Antibody design against a GIY-YIG domain-containing protein from an Omnitrophica bacterium

The target is the GIY-YIG domain-containing protein from an Omnitrophica bacterium.

Target sequence: MASLNMQGPYVLVPDKIDEVVPAKTPGNYAIGYVADSDFIVRYVGRASTDLNRELKGMVYRLSDCLFFKFSMAKSSKEAFKKECINYHDFGGNTQLKNTGHPVRRNGEEDWKCPCCDV

Starting antibody, heavy-chain and light-chain variable domains: VH: QVQLVQSGAEVKKPGSSVKVSCKASGGSSSNSAVSWVRQAPGQGLEWMGGILLIFDLTNYAQKFQGRVTITADESTSTAYMELSSLRSEDTAVYYCAREELYDPSTPRSLWGGMDIWGQGTTVTVSS VL: QSALTQPASVSASPGQSITISCTGTSSDVGYLRFVSWYQQHPGKAPKLLIFDVSKRASGVSHRFSGSKSGNTASLTISGLQAEDEADYYCASDGEAFSVVFGTGTKVTVL

Predicted structure:
């Protein structure tokens, strides 16, 4: 049984994001829809520095995915690890709209996915 | 059918500013992202910054932070890019480009790319 | 200055296929998560070919295809034609609505 360990779901609009998501902090998110009281995950992601701004950039990016969940991370590296766990737990690119495994940015080349060898 | 029309070519002196306009003709949607992209002679494309129109939310490339300001006026369907403290290296063609955030005729991914481009505005910085 | 790495040039004869690579190398922007490809003929504005890694823009020939593996994206042009001679750029969306372009590839049709 997969779990995001996140707050929400909330409607993915700027006013709600500002109400519940702290700025200038790293974190994780999931975007999806609600069916029969269940939040159905369609996309997972992270913010390295500002989760509030990252979520605002995601508004209206996915058709029919109008809700989000989020969690704060202690660091950018912990956000990467959690994004990897969420990606694998929710079926990777075969089930999610994500086009591939969570990526490493410059300076992150030695970060390891806790779930696979990618 | 949306088209982007940019203001005309400009010749500027070093140290001055330029403001380029980008007007959407044919009834622009507020559900768009507008980017400003420049291209120096013989060089590649360089993203300067952009604005998510519905949120009036801007972001700038680090190289231009502090010199570029991007704004929009919804009443005229026009976006603006102002670049200050001009140098000869700022001589380039400046493009505006839009991504429509919603298109009911195609399934959308998280990013649909810049599918609508202005004709470009040549800015020449010389003394 | 951050840029995605592309080969400077690629050439082939009409009817052949070419592949242009695009690799992320920047510390300050996201890597290849939302890849798009642009074609630019001399003196013209860029034209969108591919978005979201592999989806063709409206009106774009099926001869253009896109893919991604790891931190490398590829544009393939099959059945090369004279009008394909142009500059090609990849781009990727970074965190919080930022964009980075590739260094550009000049395609020459021999």
């Amino acid at each position: 049984m997969a779990s995001l360990n996140m707050q929400g779901p909330y409607v993915l609009v700027p006013d709600k994001i500002d109400e519940v998501v702290p700025a200038k902090t790293p974190g994780n998110y999931a975007i999806g829809y609600v069916a029969d009281s269940d939040f159905i995950v369609r996309y997972v992601g992270r913010a390295s520095t500002d989760l509030n701004r990252e979520l605002k950039g995601m508004v209206y990016r996915l058709s029919d995915c109008l809700f989000f969940k989020f969690s704060m991370a202690k660091s950018s590296k912990e956000a990467f690890k959690k994004e990897c766990i969420n990606y694998h737990d929710f079926g990777g690119n075969t089930q999610l709209k994500n086009t591939g495994h969570p990526v490493r940015r410059n300076g992150e080349e030695d970060w390891k996915c806790p779930c696979c060898d990618v | 059918q949306v088209q982007l029309v940019q203001s005309g070519a400009e010749v500027k002196k070093p140290g001055s500013s330029v403001k380029v306009s980008c007007k959407a003709s044919g009834g622009s949607s507020s559900n768009s992202a507008v980017s400003w992209v420049r291209q120096a002679p013989g060089q590649g494309l360089e993203w300067m910054g952009g604005i998510l129109l519905i949120f009036d939310l801007t972001n700038y490339a680090q190289k231009f932070q502090g010199r570029v300001t991007i704004t929009a006026d919804e009443s005229t369907s026009t976006a603006y890019m102002e670049l200050s403290s001009l140098r000869s290296e700022d001589t380039a063609v400046y493009y505006c480009a839009r991504e429509e955030l919603y298109d009911p005729s195609t399934p959308r991914s998280l990013w649909g790319g810049m599918d609508i481009w202005g004709q470009g505005t040549t800015v020449t910085v010389s003394s | 200055q951050s840029a995605l790495t592309q080969p400077a040039s690629v050439s082939a004869s009409p009817g052949q296929s070419i592949t242009i690579s695009c690799t992320g190398t920047s510390s300050d922007v996201g890597y290849l998560r939302f890849v798009s490809w642009y074609q630019q003929h001399p003196g013209k504005a860029p034209k969108l070919l591919i978005f979201d890694v592999s989806k063709r823009a409206s009106g774009v020939s099926h001869r253009f295809s896109g893919s991604k593996s790891g931190n490398t994206a590829s544009l393939t042009i099959s059945g090369l034609q004279a009008e394909d001679e142009a500059d090609y750029y990849c781009a990727s969306d970074g965190e919080a609505f930022s964009v980075v372009f590739g260094t550009g590839t000049k395609v020459t049709v021999l």

The structures and the binding outcomes described here are all computed; none of them has been measured.

1. The first design carries the light-chain mutation G30D, in CDR-L1 (numbering simply runs along each chain as shown). It is predicted to bind better than the starting antibody and becomes the working design. The starting antibody has no reliable modelled placement on the target, so what Gly30 does there is unknown. In the new model, Asp30 lies against target Arg104. An acidic side chain beside a basic one is a plausible source of the gain, though without a trustworthy earlier model this can't be checked contact by contact.

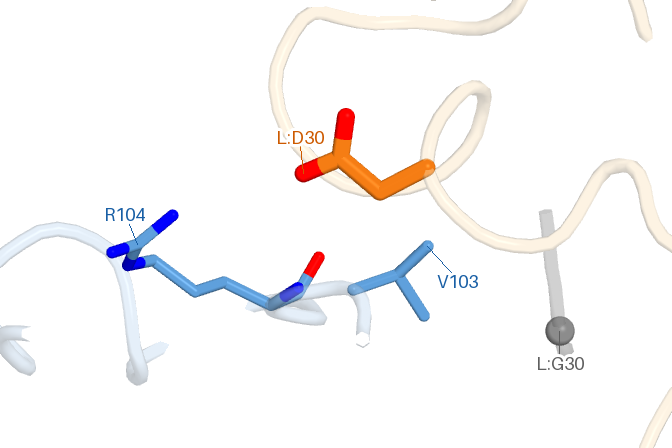
Close-up of light-chain G30D near target Val103 and Arg104, with the old side chain in gray, the new one in orange and the target's residues in blue. Each close-up shows one of several predicted models, with close polar atoms joined by dashes; the description keeps to bonds found in a majority of the models.

2. Light-chain D30V changes the same CDR-L1 position again, replacing the acid with a nonpolar side chain. Predicted affinity stays about the same, so the working design keeps Asp30. The contact with target Arg104 gives way to a slight touch on target Val103. Elsewhere, heavy-chain Tyr102 now reaches target Leu66 and light-chain Val29 rests against target Arg105. These new contacts may offset the lost pairing of opposite charges.

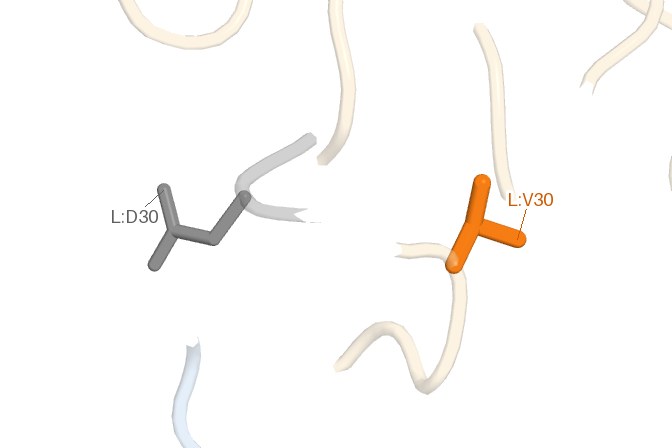
Close-up of light-chain D30V, where no target residue is close enough to be drawn.

3. Heavy-chain L57D places an acid in CDR-H2. The design is predicted to bind worse, and the mutation is dropped. In the working design, Leu57 nestles against target Arg53 and Lys56; Asp57 has no dependable modelled position. Two basic neighbors might seem to invite an acid, but the prediction does not reward one. The likelier cost is the loss of leucine's nonpolar bulk, which can cover the carbon-rich stretches of arginine and lysine side chains.

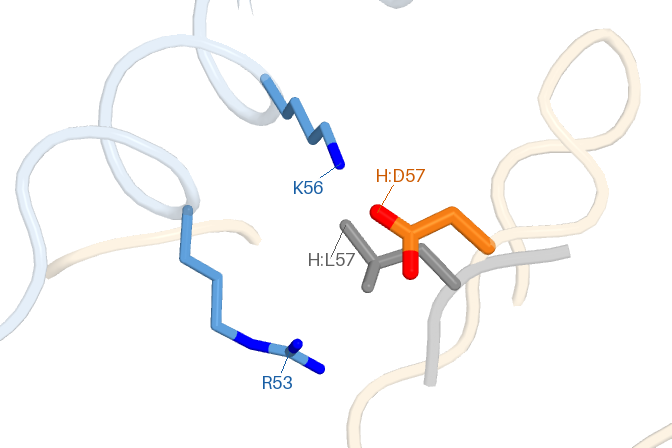
Close-up of heavy-chain L57D with target Arg53 and Lys56.

4. Light-chain F34G removes a large aromatic side chain from CDR-L1. This mutation is predicted to stabilize the complex, and the working design now carries G30D/F34G on the light chain. Phe34 had rested against target Met58, while Gly34 has no steady contact of its own. Light-chain Lys68 and Glu95 also lose hydrogen bonds, to target Thr99 and Ser48 respectively. In exchange, heavy-chain CDR-H3 engages more fully: Leu110 packs against target Arg61 and bonds to it through its backbone, and Trp111 takes up contact with Met58. Removing the bulky ring may make room for this arrangement.

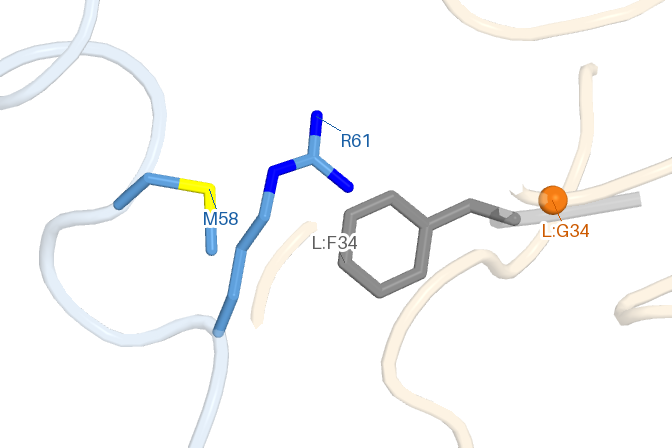
Close-up of light-chain F34G with target Met58 and Arg61.

5. Light-chain Y31R swaps an aromatic side chain in CDR-L1 for a basic one. It is predicted to diminish binding, so Tyr31 stays. Tyr31 lies against target Arg104. Arg31 still touches Arg104, adds Arg105, and its side chain hydrogen-bonds to the backbone of Arg104, so contact as such is not lacking. The probable penalty is the loss of the aromatic ring, perhaps made worse by bringing positive charge to two arginines.

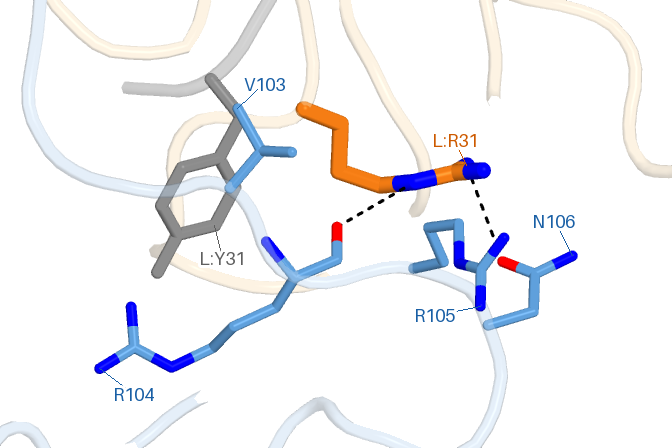
Close-up of light-chain Y31R with target Val103, Arg104, Arg105 and Asn106.

6. Light-chain G94N adds a polar side chain in CDR-L3. The design is predicted to bind far more weakly, and Gly94 is retained. Gly94 itself only grazes target Arg105, and Asn94 makes no lasting contact. The visible losses are in CDR-L1, where Val29 and Tyr31 no longer rest against target Arg104; light-chain Arg33 also moves away from the like charge of Arg105. One inference is that this position tolerates little beyond glycine, and that a side chain here disturbs neighboring contacts.

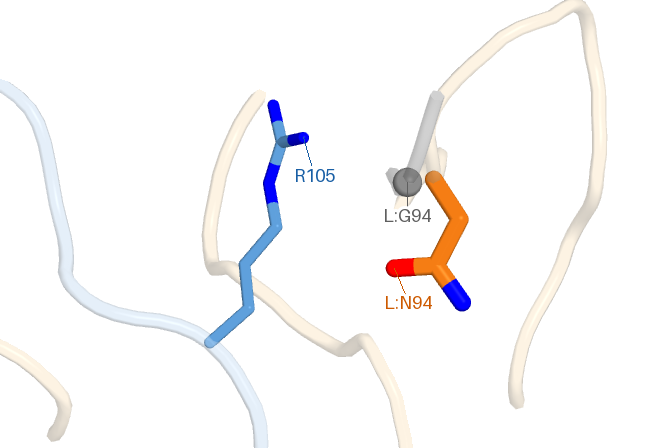
Close-up of light-chain G94N with target Arg105.

7. Light-chain G94P puts a rigid, nonpolar residue at the same CDR-L3 position. Predicted affinity decreases sharply, and the working design is unchanged. The glancing contact between Gly94 and target Arg105 is replaced by a proline whose placement cannot be modelled with confidence. The contacts therefore cannot explain the drop, though it is consistent with a need for glycine's small size or flexibility.

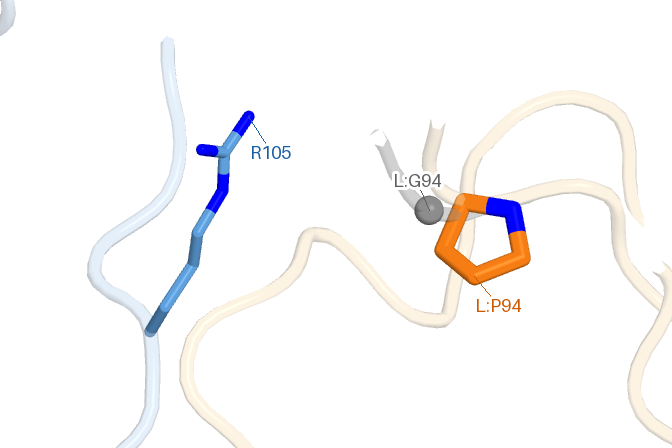
Close-up of light-chain G94P with target Arg105.

8. Light-chain G94R tries a long, basic side chain there. The design is predicted to bind worse, and Gly94 remains. Arg94 finds no steady partner on the target, and the whole modelled pose shifts. Heavy-chain Leu57 loses its contact with target Arg53, while light-chain Val29 and Tyr31 lose theirs with Arg104. Added bulk again seems the simplest explanation, and a positive charge near target Arg105 is unlikely to help.

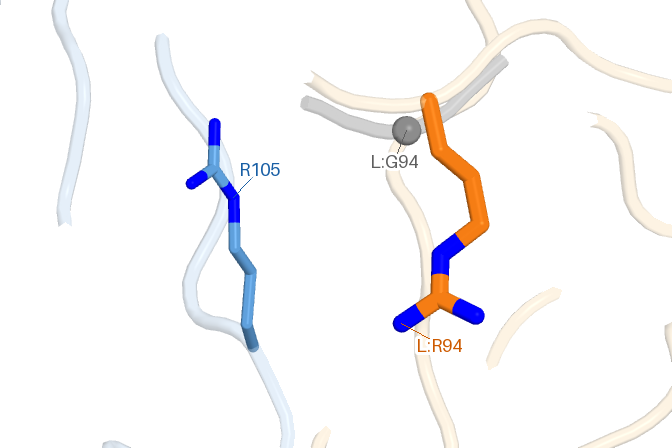
Close-up of light-chain G94R with target Arg105.

9. Light-chain Y31N returns to CDR-L1 with a smaller, polar and uncharged side chain. It is predicted to destabilize the complex, and Tyr31 is kept. The tyrosine's contact with target Arg104 disappears, leaving Asn31 with only faint touches on Val103 and Arg105. Since asparagine brings no positive charge, the result suggests that the missing aromatic surface matters in its own right.

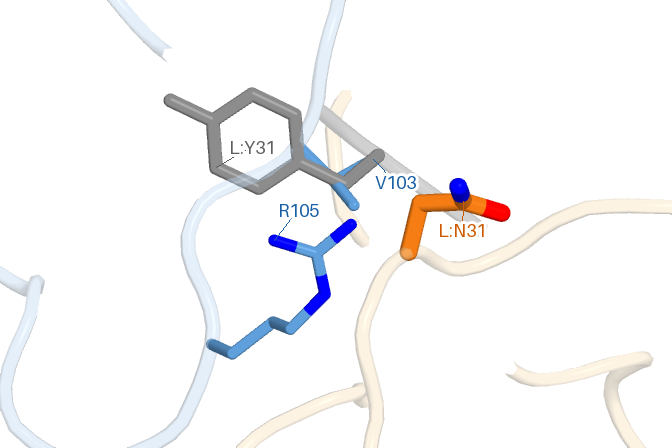
Close-up of light-chain Y31N with target Val103 and Arg105.

10. Light-chain A96E introduces an acid in CDR-L3. The design is predicted to bind far more tightly, and the working design becomes G30D/F34G/A96E on the light chain. Ala96 already touches target Arg53 and hydrogen-bonds to Glu54 through its backbone. Glu96 keeps that backbone bond, contacts both residues, and adds a salt bridge with Arg53 and a hydrogen bond to Thr49. Next to it, light-chain Glu95 exchanges a bond to the backbone of Thr49 for one to Ser48. The new pairing of opposite charges with Arg53 is the most likely reason for the large gain.

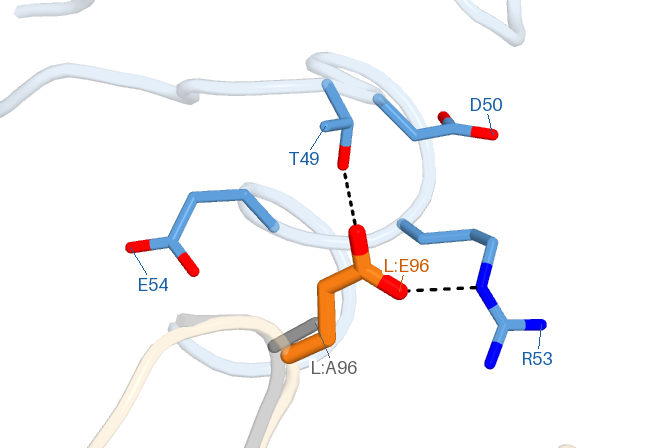
Close-up of light-chain A96E with target Thr49, Asp50, Arg53 and Glu54.

11. Light-chain Y31R is tried again, now alongside Glu96. Once more it is predicted to bind worse, and it is not carried forward. In this working design Tyr31 does more than before, lying against target Arg104, Arg105 and Glu109 and hydrogen-bonding to Glu109. Arg31 merely brushes His101, Val103 and Val118, and light-chain Val29 lets go of Glu109. Losing the tyrosine's aromatic contacts and its hydrogen bond plausibly accounts for the decline.

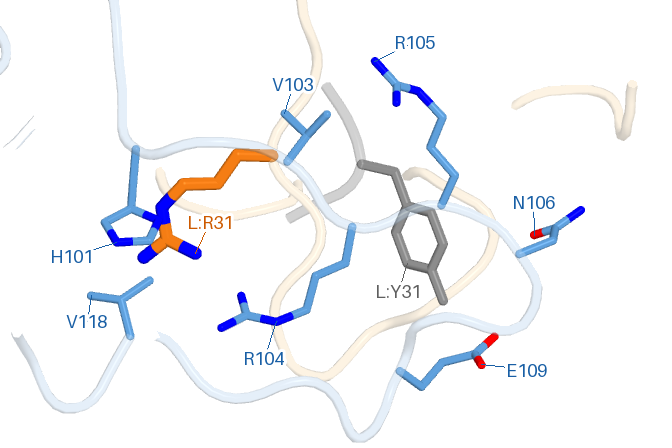
Close-up of light-chain Y31R with target His101, Val103, Arg104, Arg105, Asn106, Glu109 and Val118.

12. Heavy-chain N59T exchanges one polar side chain for another in CDR-H2. Predicted affinity decreases, and Asn59 stays. Asn59 has only a marginal contact with target Arg53, whereas Thr59 forms a hydrogen bond with it. On contacts alone this looks like an improvement, so they do not explain the result.

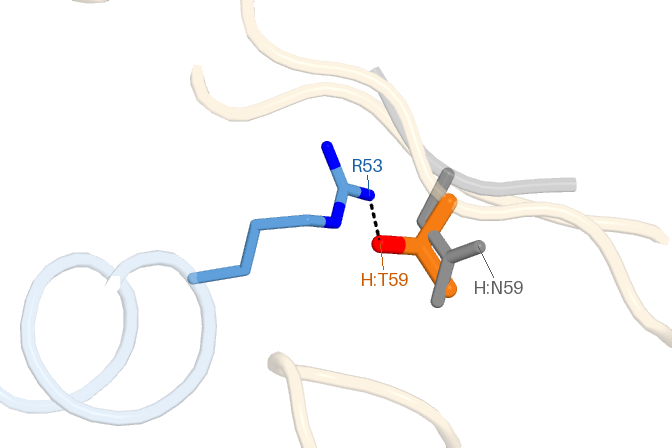
Close-up of heavy-chain N59T with target Arg53.

13. Heavy-chain L57K puts a basic side chain at the CDR-H2 position where aspartate was tried earlier. It is predicted to diminish binding severely, and Leu57 is retained. Leucine's contacts with target Arg53 and Lys56 are replaced by a lysine with no dependable modelled position. Loss of the nonpolar side chain would fit the results for both charged replacements, and here like charges probably add to the cost.

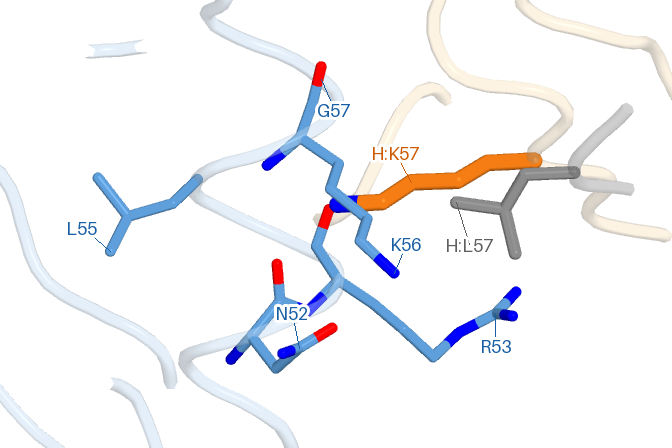
Close-up of heavy-chain L57K with target Asn52, Arg53, Leu55, Lys56 and Gly57.

14. Light-chain D52N neutralizes an acid in CDR-L2. The complex is predicted to be strongly destabilized, and Asp52 is kept. Asp52 has only a slight contact with target Thr99, and Asn52 has no steady one. The larger changes are in CDR-L1: Val29 leaves target Glu109, Asp30 loses its backbone-to-backbone hydrogen bond with Arg104, and Tyr31 loses its bond to Glu109. Why so small a substitution would cause this is not clear from the contacts.

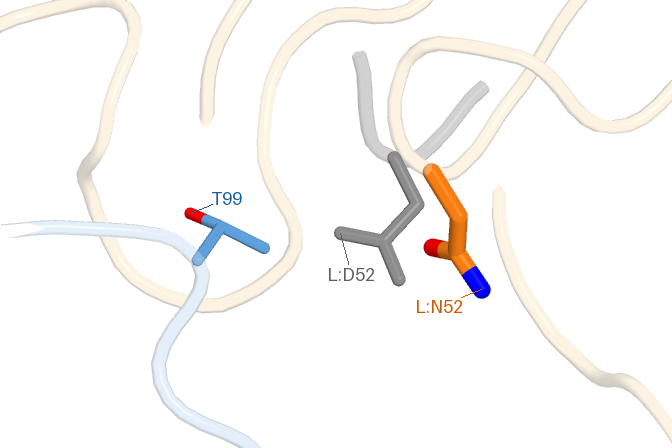
Close-up of light-chain D52N with target Thr99.

15. Light-chain D30G restores the starting residue in CDR-L1, now beside Gly34 and Glu96. The design is predicted to bind more weakly, so Asp30 remains. The backbone-to-backbone hydrogen bond with target Arg104 is lost, and Gly30 just skims Val103 and Arg104. Light-chain Lys68 gains a hydrogen bond to Thr99, but Tyr31 gives up its contact with Arg105 and its bond to Glu109, and Arg33 moves away from Arg105. Losing an acid beside a basic patch is a reasonable explanation, although valine's neutral result in the earlier design shows that the charge is not always decisive.

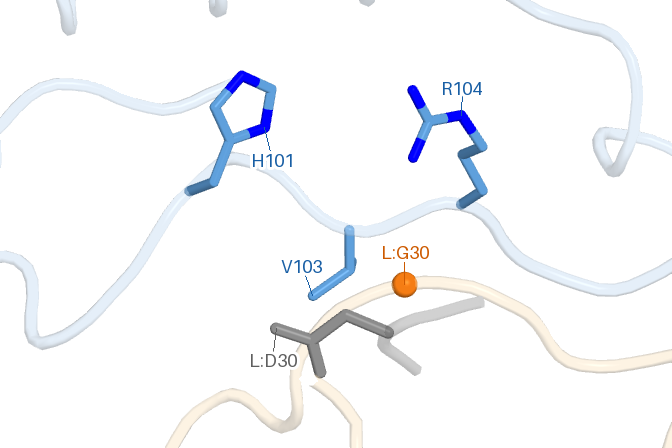
Close-up of light-chain D30G with target His101, Val103 and Arg104.

16. Heavy-chain L57H places a polar aromatic ring in CDR-H2. Predicted affinity falls steeply, and the working design keeps Leu57. His57 lies against target Tyr60 instead of Arg53 and Lys56, and the antibody adopts a different pose. A ring can evidently find a partner here, but it does not seem to replace leucine's compact, nonpolar fit.

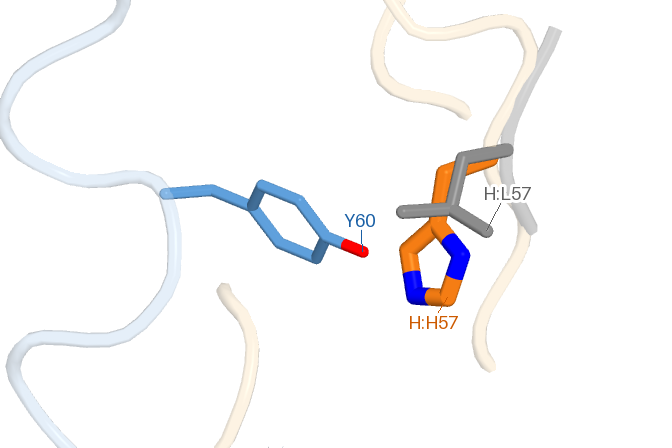
Close-up of heavy-chain L57H with target Tyr60.

The best design overall is therefore the one carrying light-chain G30D/F34G/A96E, which is predicted to bind far better than the starting antibody.

Best design, heavy-chain and light-chain variable domains: VH: QVQLVQSGAEVKKPGSSVKVSCKASGGSSSNSAVSWVRQAPGQGLEWMGGILLIFDLTNYAQKFQGRVTITADESTSTAYMELSSLRSEDTAVYYCAREELYDPSTPRSLWGGMDIWGQGTTVTVSS VL: QSALTQPASVSASPGQSITISCTGTSSDVDYLRGVSWYQQHPGKAPKLLIFDVSKRASGVSHRFSGSKSGNTASLTISGLQAEDEADYYCASDGEEFSVVFGTGTKVTVL

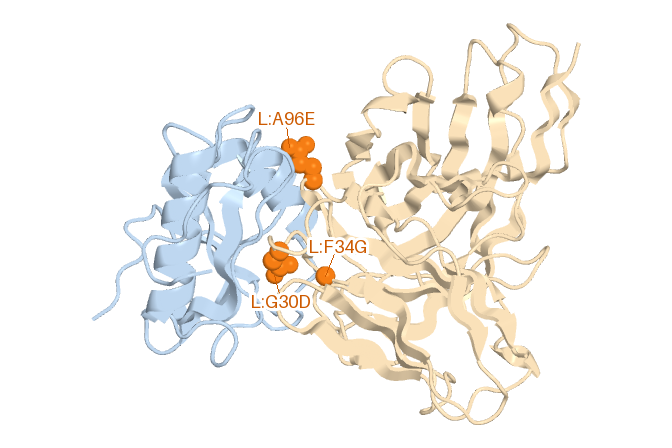
The whole complex of the best design, with the target in pale blue, the antibody in pale orange and the side chains that differ from the start as orange spheres.

What the predictions favor against this target is a binder that answers its basic residues with well-placed acids and keeps nonpolar and aromatic contacts around them. The clearest case is light-chain position 96, where glutamate pairs with target Arg53 and greatly outperforms alanine. The modelled interface repeats the theme, with light-chain Glu95 facing Arg105 and heavy-chain Glu99 facing Arg61, though neither was varied. Light-chain Arg33 plays the reverse role, pairing with target Glu54. At light-chain position 30, aspartate is favored over glycine in two backgrounds, while valine matched it in the one where it was tried.

Charge alone is a poor guide, however. Heavy-chain position 57 sits by Arg53 and Lys56 yet favors leucine over aspartate, lysine and histidine. Light-chain position 31 favors tyrosine, which reaches Arg104, Arg105 and Glu109, over arginine and asparagine. Heavy-chain Leu110 and Trp111 supply further nonpolar and aromatic contact around Met58 and Arg61, and glycine at light-chain position 34 appears to suit them better than phenylalanine.

The predictions advise against adding any of the tested side chains at light-chain position 94, where glycine is best, and against neutralizing light-chain Asp52 or replacing heavy-chain Asn59 with threonine. The last two cautions rest on single substitutions that the contacts do not explain, so they are held more loosely.